Researcher: The target is a helix-turn-helix domain-containing protein from Actinomycetes: MPDRATPHISPASSKETSVDSLTASWYTTEEVAQLLKRDPSTLRRWRTARPPQGPPFVQLSQRAVMYSALDLQQWLASRRIDPAQAA

The starting design is a 94-residue minibinder: SPAEYDRYAEIIGDAARRYLRERPGGSRRTRRLFQRVGRRLRRLIRRAPGRISPETVELLYSLYRSAMERPDKQAERQLDVIEDAIDALERALQ

Predicted complex (target, then binder):
Amino acid sequence: MPDRATPHISPASSKETSVDSLTASWYTTEEVAQLLKRDPSTLRRWRTARPPQGPPFVQLSQRAVMYSALDLQQWLASRRIDPAQAA
Amino acid sequence: SPAEYDRYAEIIGDAARRYLRERPGGSRRTRRLFQRVGRRLRRLIRRAPGRISPETVELLYSLYRSAMERPDKQAERQLDVIEDAIDALERALQ
């Protein structure tokens, strides 16, 4: 049974990565914003909030920030709410 | 130790050569960017002992290596962040 369901549908994986398939070890602010469906300015605001909010990040310099896949996964997991169990 | 920094400079150079050998279909722009960033990292690391922590050097190597596993556009974005870090660290070394 040949599967030809996706001859013209390029995987969007090269454009955006879903949070369920984090394929890179590190992500930029813009990439994390795309993953969370937020504006990059929101992540910048989160980092400078008091206290800081959002996923943990590594600051190499004022402008050089990266997010690890591990930190993203753990942060997302901590925010998971299962309505069937929370009820 | 100075030997640990020399090792990171060496493995960055090796990683760059391996990337260029094993990714012949990658864009010329991306390949040139990896070459440039690799050279800048090695130069920075040679001046790092006593000035930049080994943990920072290890992180820069990890970021450089992981960029090699990404598609060209994403790799270039990550390399841009690495160059921002290099710029800042070079300024601190002045």

Where do they meet?

Modeller: Mostly along target loops. All structures and binding outcomes here are predictions from a modelled interface, not measurements. On binder helix 3, L59 and L63 lie against target W26, and S62 hydrogen-bonds to it. On helix 4, Q78, V81 and A85 cover target M66, A64 and L60. Between these helices, binder R70 forms a salt bridge with E31, on a target helix.

Researcher: Binder L63 rests on target W26 and M66. Rank L63V against the starting design, our incumbent: which binds more strongly?

Modeller: The incumbent is predicted to. Valine keeps both contacts, and binder S66 gains a hydrogen bond to the target W26 backbone, but binder S62 loses its bond to W26. The shorter, beta-branched side chain may seat the helix less well.

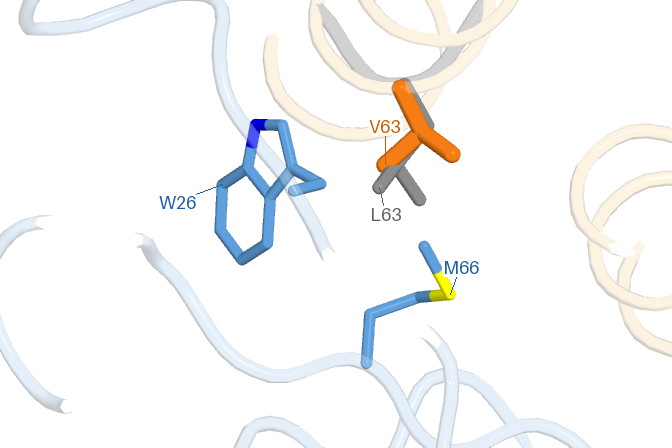
L63V beside target W26 and M66, with the old side chain gray, the new one orange and target residues blue. Here and below, any dashes link polar atoms that lie close in one sampled model; only those that persist from model to model count as bonds in the text.

Researcher: Binder L60, on helix 3, only grazes the target's own L60. Tell me if L60A compromises binding.

Modeller: Yes, predicted binding is compromised. Alanine makes no lasting target contact. Since leucine made so little, its bulk may serve mainly to support the binder's own helices.

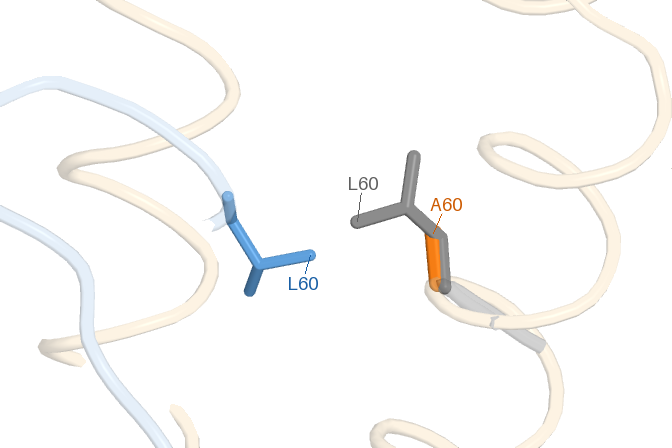
Binder change L60A near target L60.

Researcher: Back to binder L63, over target W26 and M66. Would L63M bind any differently from the incumbent?

Modeller: Yes, more strongly in the prediction, so it becomes the incumbent. Methionine keeps those partners and reaches target V58 and L60, while binder S66 settles against target S25 and W26, bonding to the W26 backbone. Binder L59 leaves target L60, and binder R70 leaves target A24. A long, flexible side chain probably follows this hydrophobic surface better.

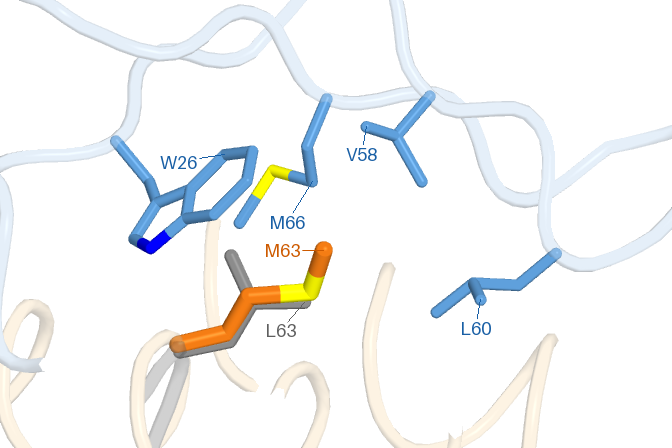
L63M among target W26, V58, L60 and M66.

Researcher: Binder E58, on helix 3, leans on target L22. What happens to binding if we go with E58K?

Modeller: It is predicted to improve, and K58 is carried forward with M63. Lysine has no steady partner on the target, so the contacts don't explain the gain.

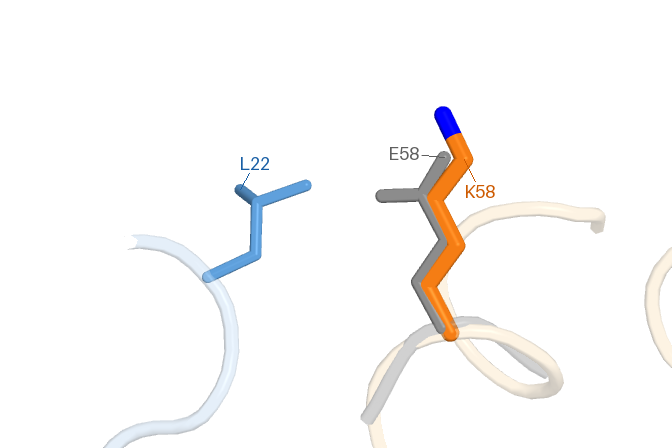
E58K near target L22.

Researcher: Binder E69, on helix 3, has no lasting target contact. Which ranks higher, E69Q or the incumbent?

Modeller: Neither; their predicted binding looks equivalent, and E69 stays. Glutamine finds no partner either, suggesting that this charge matters little.

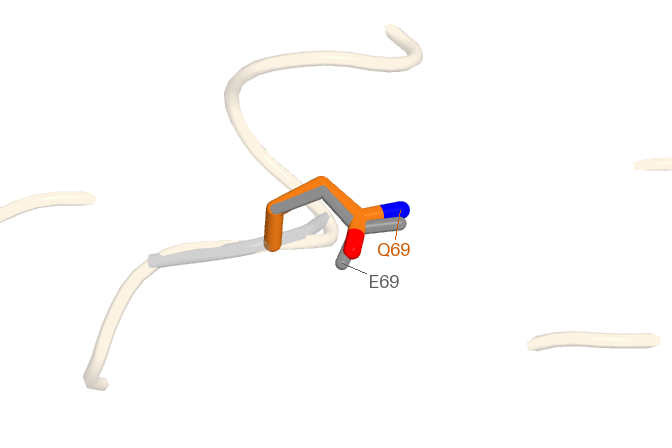
E69Q, with no target residue close enough to draw.

Researcher: Binder Q74, on helix 4, just brushes target E31. Does Q74E compromise binding?

Modeller: Yes, severely, by the prediction. The change puts a negative charge close to target E31. Glutamine and glutamate are nearly the same shape, so repulsion is the likely cause.

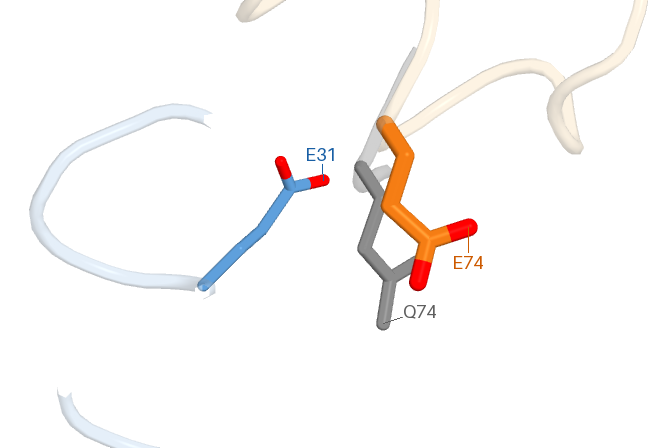
Q74E beside target E31.

Researcher: Binder Q78 hydrogen-bonds to target E31 and the W26 backbone, and lies against target M66. Would Q78Y bind any differently?

Modeller: Yes, it is expected to bind far more weakly. Yet tyrosine keeps those interactions and adds packing against target W26, T28 and E31. The contacts don't account for the loss, though the large ring may be hard to accommodate.

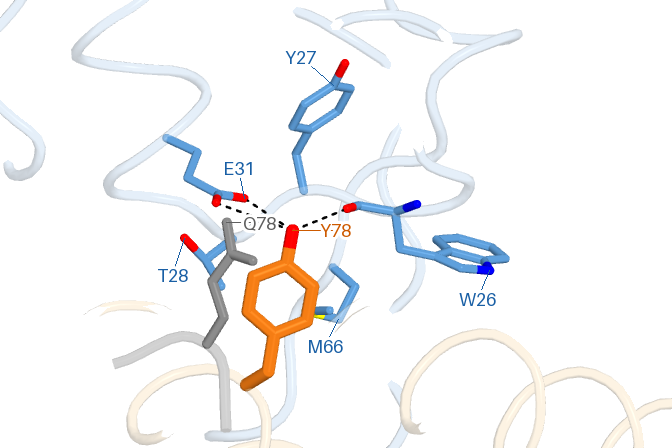
Q78Y with target W26, Y27, T28, E31 and M66.

Researcher: Binder M63 spans target W26, V58, L60 and M66, while binder Q78 bonds to target W26 and E31. What happens with M63F+Q78N?

Modeller: Modelled binding gets much weaker. Phenylalanine touches target W26, Y27 and M66 but misses V58 and L60. Asparagine only rests on target T28, without glutamine's hydrogen bonds. Binder S62 also loses its bond to target W26, although binder Q74 gains one to target E31. The rigid ring, the shorter amide or both could be responsible.

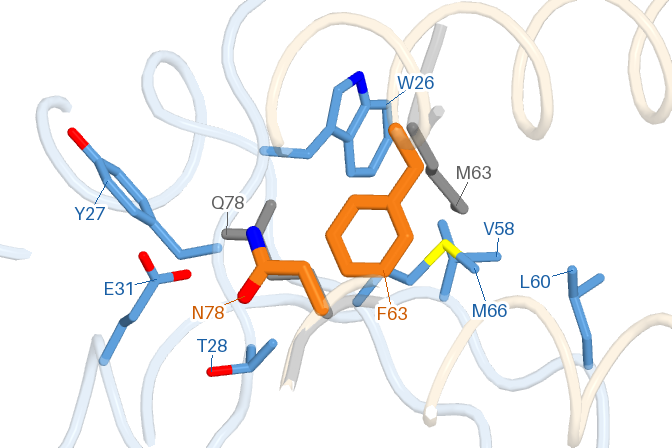
M63F+Q78N with target W26, Y27, T28, E31, V58, L60 and M66.

Researcher: Binder L60 still only skims target L60. Rank L60I against the incumbent.

Modeller: They look equivalent in predicted binding, so leucine stays. Isoleucine makes fuller contact with target L60, and binder Q78 gains packing against target E31, without evident benefit. A hydrophobic side chain of this size seems sufficient.

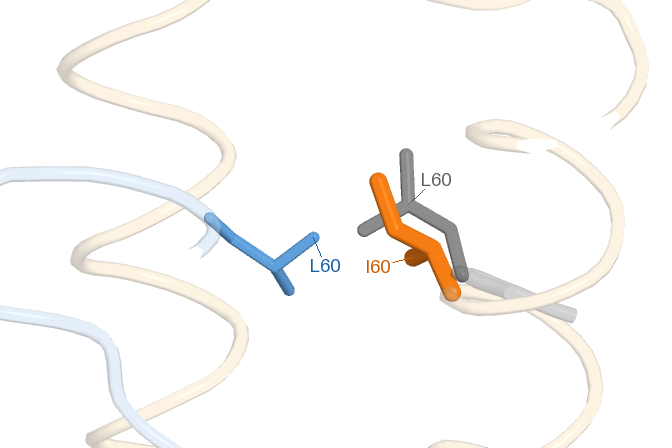
Binder change L60I near target L60.

Researcher: Take binder Q78 again, bonded to target W26 and E31 and touching M66. Tell me if Q78K compromises binding.

Modeller: Yes, computed binding falls sharply. Lysine keeps the backbone bond and forms a salt bridge with target E31, but leaves target M66, and binder R70 loses its own bridge to E31. The positive side chains may be competing for the same carboxylate.

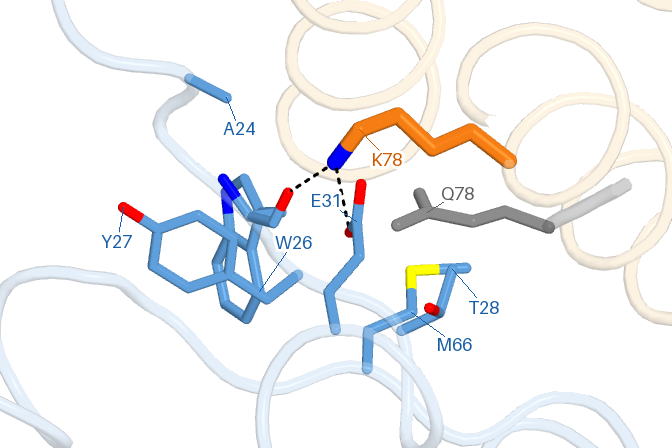
Q78K with target A24, W26, Y27, T28, E31 and M66.

Researcher: Binder S62 now hydrogen-bonds to target W26 and the backbone of target L22 and A24. Would S62N bind any differently?

Modeller: Yes, far more weakly in the model. Asparagine loses those bonds and hardly reaches target W26. Serine's small hydroxyl probably fits against this loop where a larger amide cannot.

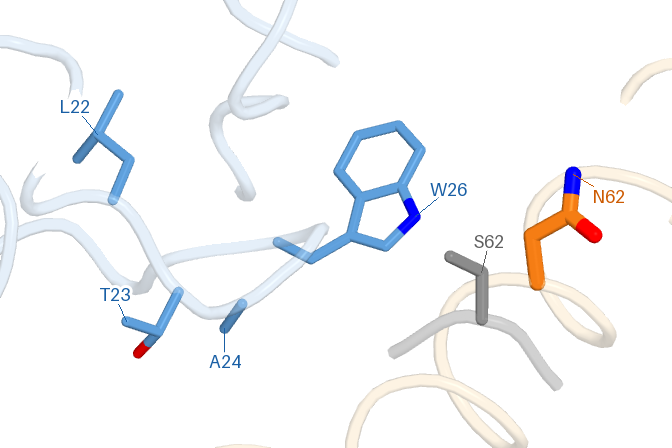
S62N beside target L22, T23, A24 and W26.

Researcher: On binder helix 4, R77 grazes target T28, and Q78 engages target W26, E31 and M66. What happens if we go with R77G+Q78H?

Modeller: Predicted binding improves, and this mutant becomes the incumbent. Glycine still only grazes target T28. Histidine gives up the W26 backbone bond but nestles against target T28, E31 and M66, hydrogen-bonding to E31. Binder S66 gains a bond to the target S25 backbone. A compact polar ring may suit this spot, but neither change can be credited alone.

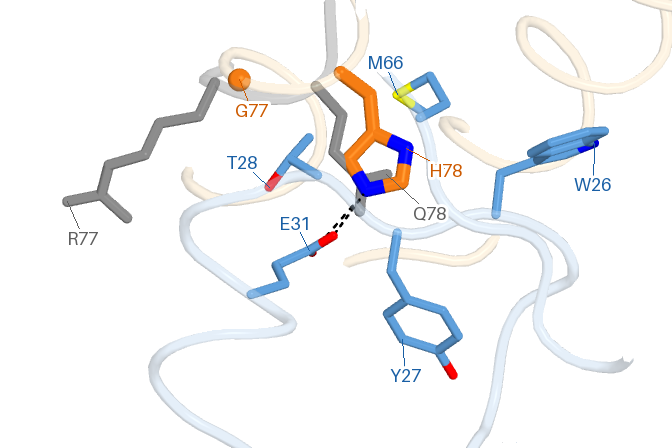
R77G+Q78H with target W26, Y27, T28, E31 and M66.

Researcher: Binder G77 scarcely meets target T28. Which binds more strongly, G77Y or the incumbent?

Modeller: The incumbent, according to the prediction. Tyrosine gains contact with target E30, which doesn't itself explain the decline. Perhaps a bulky ring is a poor neighbour for that charged residue.

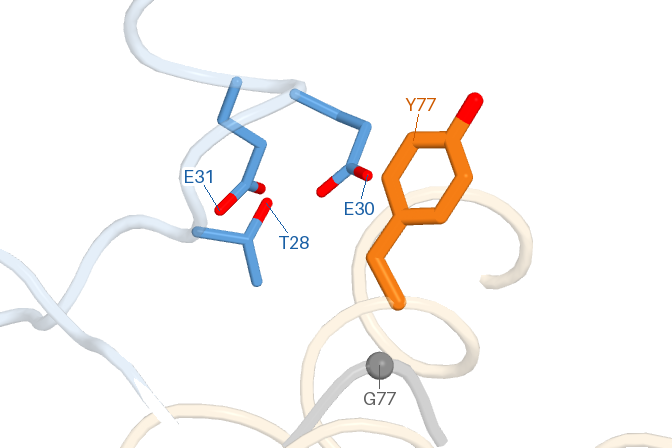
G77Y near target T28, E30 and E31.

Researcher: Binder L60 remains at the fringe of target L60. Does L60N compromise binding?

Modeller: Yes, the predicted loss is large. Asparagine has no steady target contact. Despite some gains elsewhere, binder S66 loses its bond to target S25, and binder D84 its salt bridge with target R63. Together with the alanine and isoleucine mutants, this suggests that hydrophobic bulk here holds the binding face in shape.

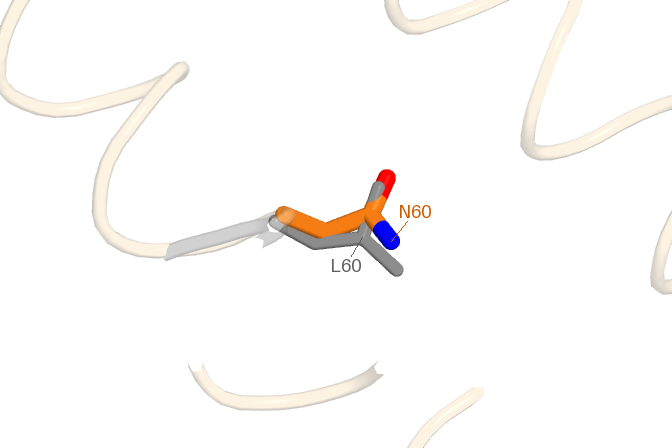
Binder change L60N, with no target residue close enough to draw.

Researcher: Binder R70 hydrogen-bonds to target T23 and bridges to E31, while binder A88, on helix 4, brushes target S61. Would R70E+A88K bind any differently?

Modeller: Yes, it is predicted to bind much more weakly. Glutamate replaces the bridge with a like charge near target E31, and lysine lies against target S61. The pose shifts, and binder S66 loses its bond to target S25 and binder Q74 its packing on target E31. Repulsion is a plausible cause, echoing Q74E, but the two changes aren't separated.

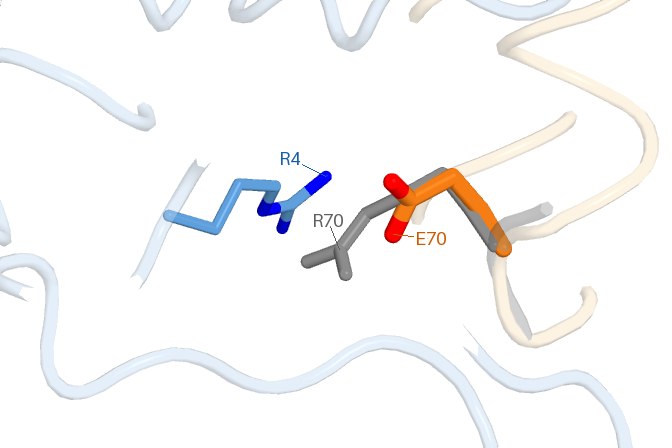
The R70E change, with target R4.

Researcher: Binder E69 now rests against target A24. What happens to binding with E69P?

Modeller: It gets weaker in the prediction. Proline loses that contact and the pose moves. Binder S66 loses its bond to target S25, while binder R70 gains one to the target W26 backbone. Since glutamine was tolerated earlier, the likely trouble is proline distorting the end of helix 3.

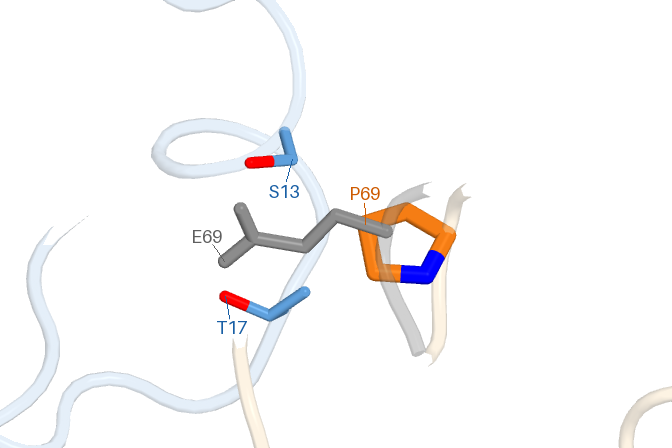
E69P, with target S13 and T17.

Researcher: Which design comes out best overall?

Modeller: The one carrying E58K+L63M+R77G+Q78H, whose interface is confidently modelled and whose predicted binding is far better than the start's: SPAEYDRYAEIIGDAARRYLRERPGGSRRTRRLFQRVGRRLRRLIRRAPGRISPETVKLLYSMYRSAMERPDKQAEGHLDVIEDAIDALERALQ

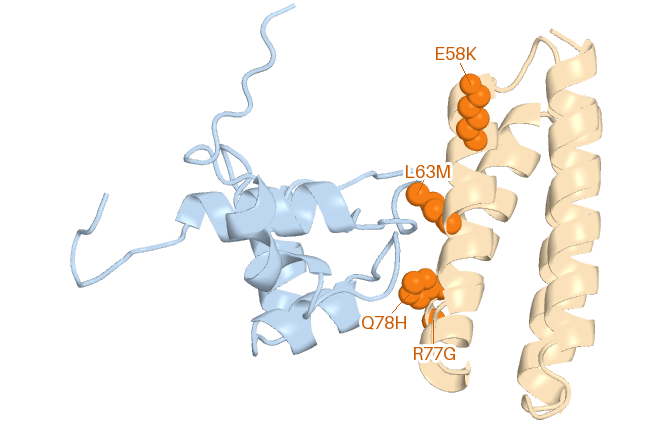
The whole final complex, with the target pale blue, the binder pale orange and side chains that differ from the start as orange spheres.

Researcher: What does this target want from a binder?

Modeller: The predictions favor hydrophobic cover over target W26, L60, A64 and M66, supplied by binder L59, M63, V81 and A85, with flexible methionine preferred to leucine or valine at 63. Behind that face, binder position 60 does best with leucine or isoleucine.

They also favor small hydrogen-bonding side chains, binder S62 and S66, along the target loop around W26. Target E31 is best met by binder R70, neutral Q74 and H78, the last assessed only alongside G77. Binder D84 pairs with target R63, and lysine is preferred to glutamate at binder 58 for reasons the contacts leave open.

On the binder, the predictions argue against negative charge near target E31, asparagine at 62, small or polar residues at 60, tyrosine at 77 or 78, lysine at 78 and proline at 69. Extra contacts alone are no assurance of better predicted binding.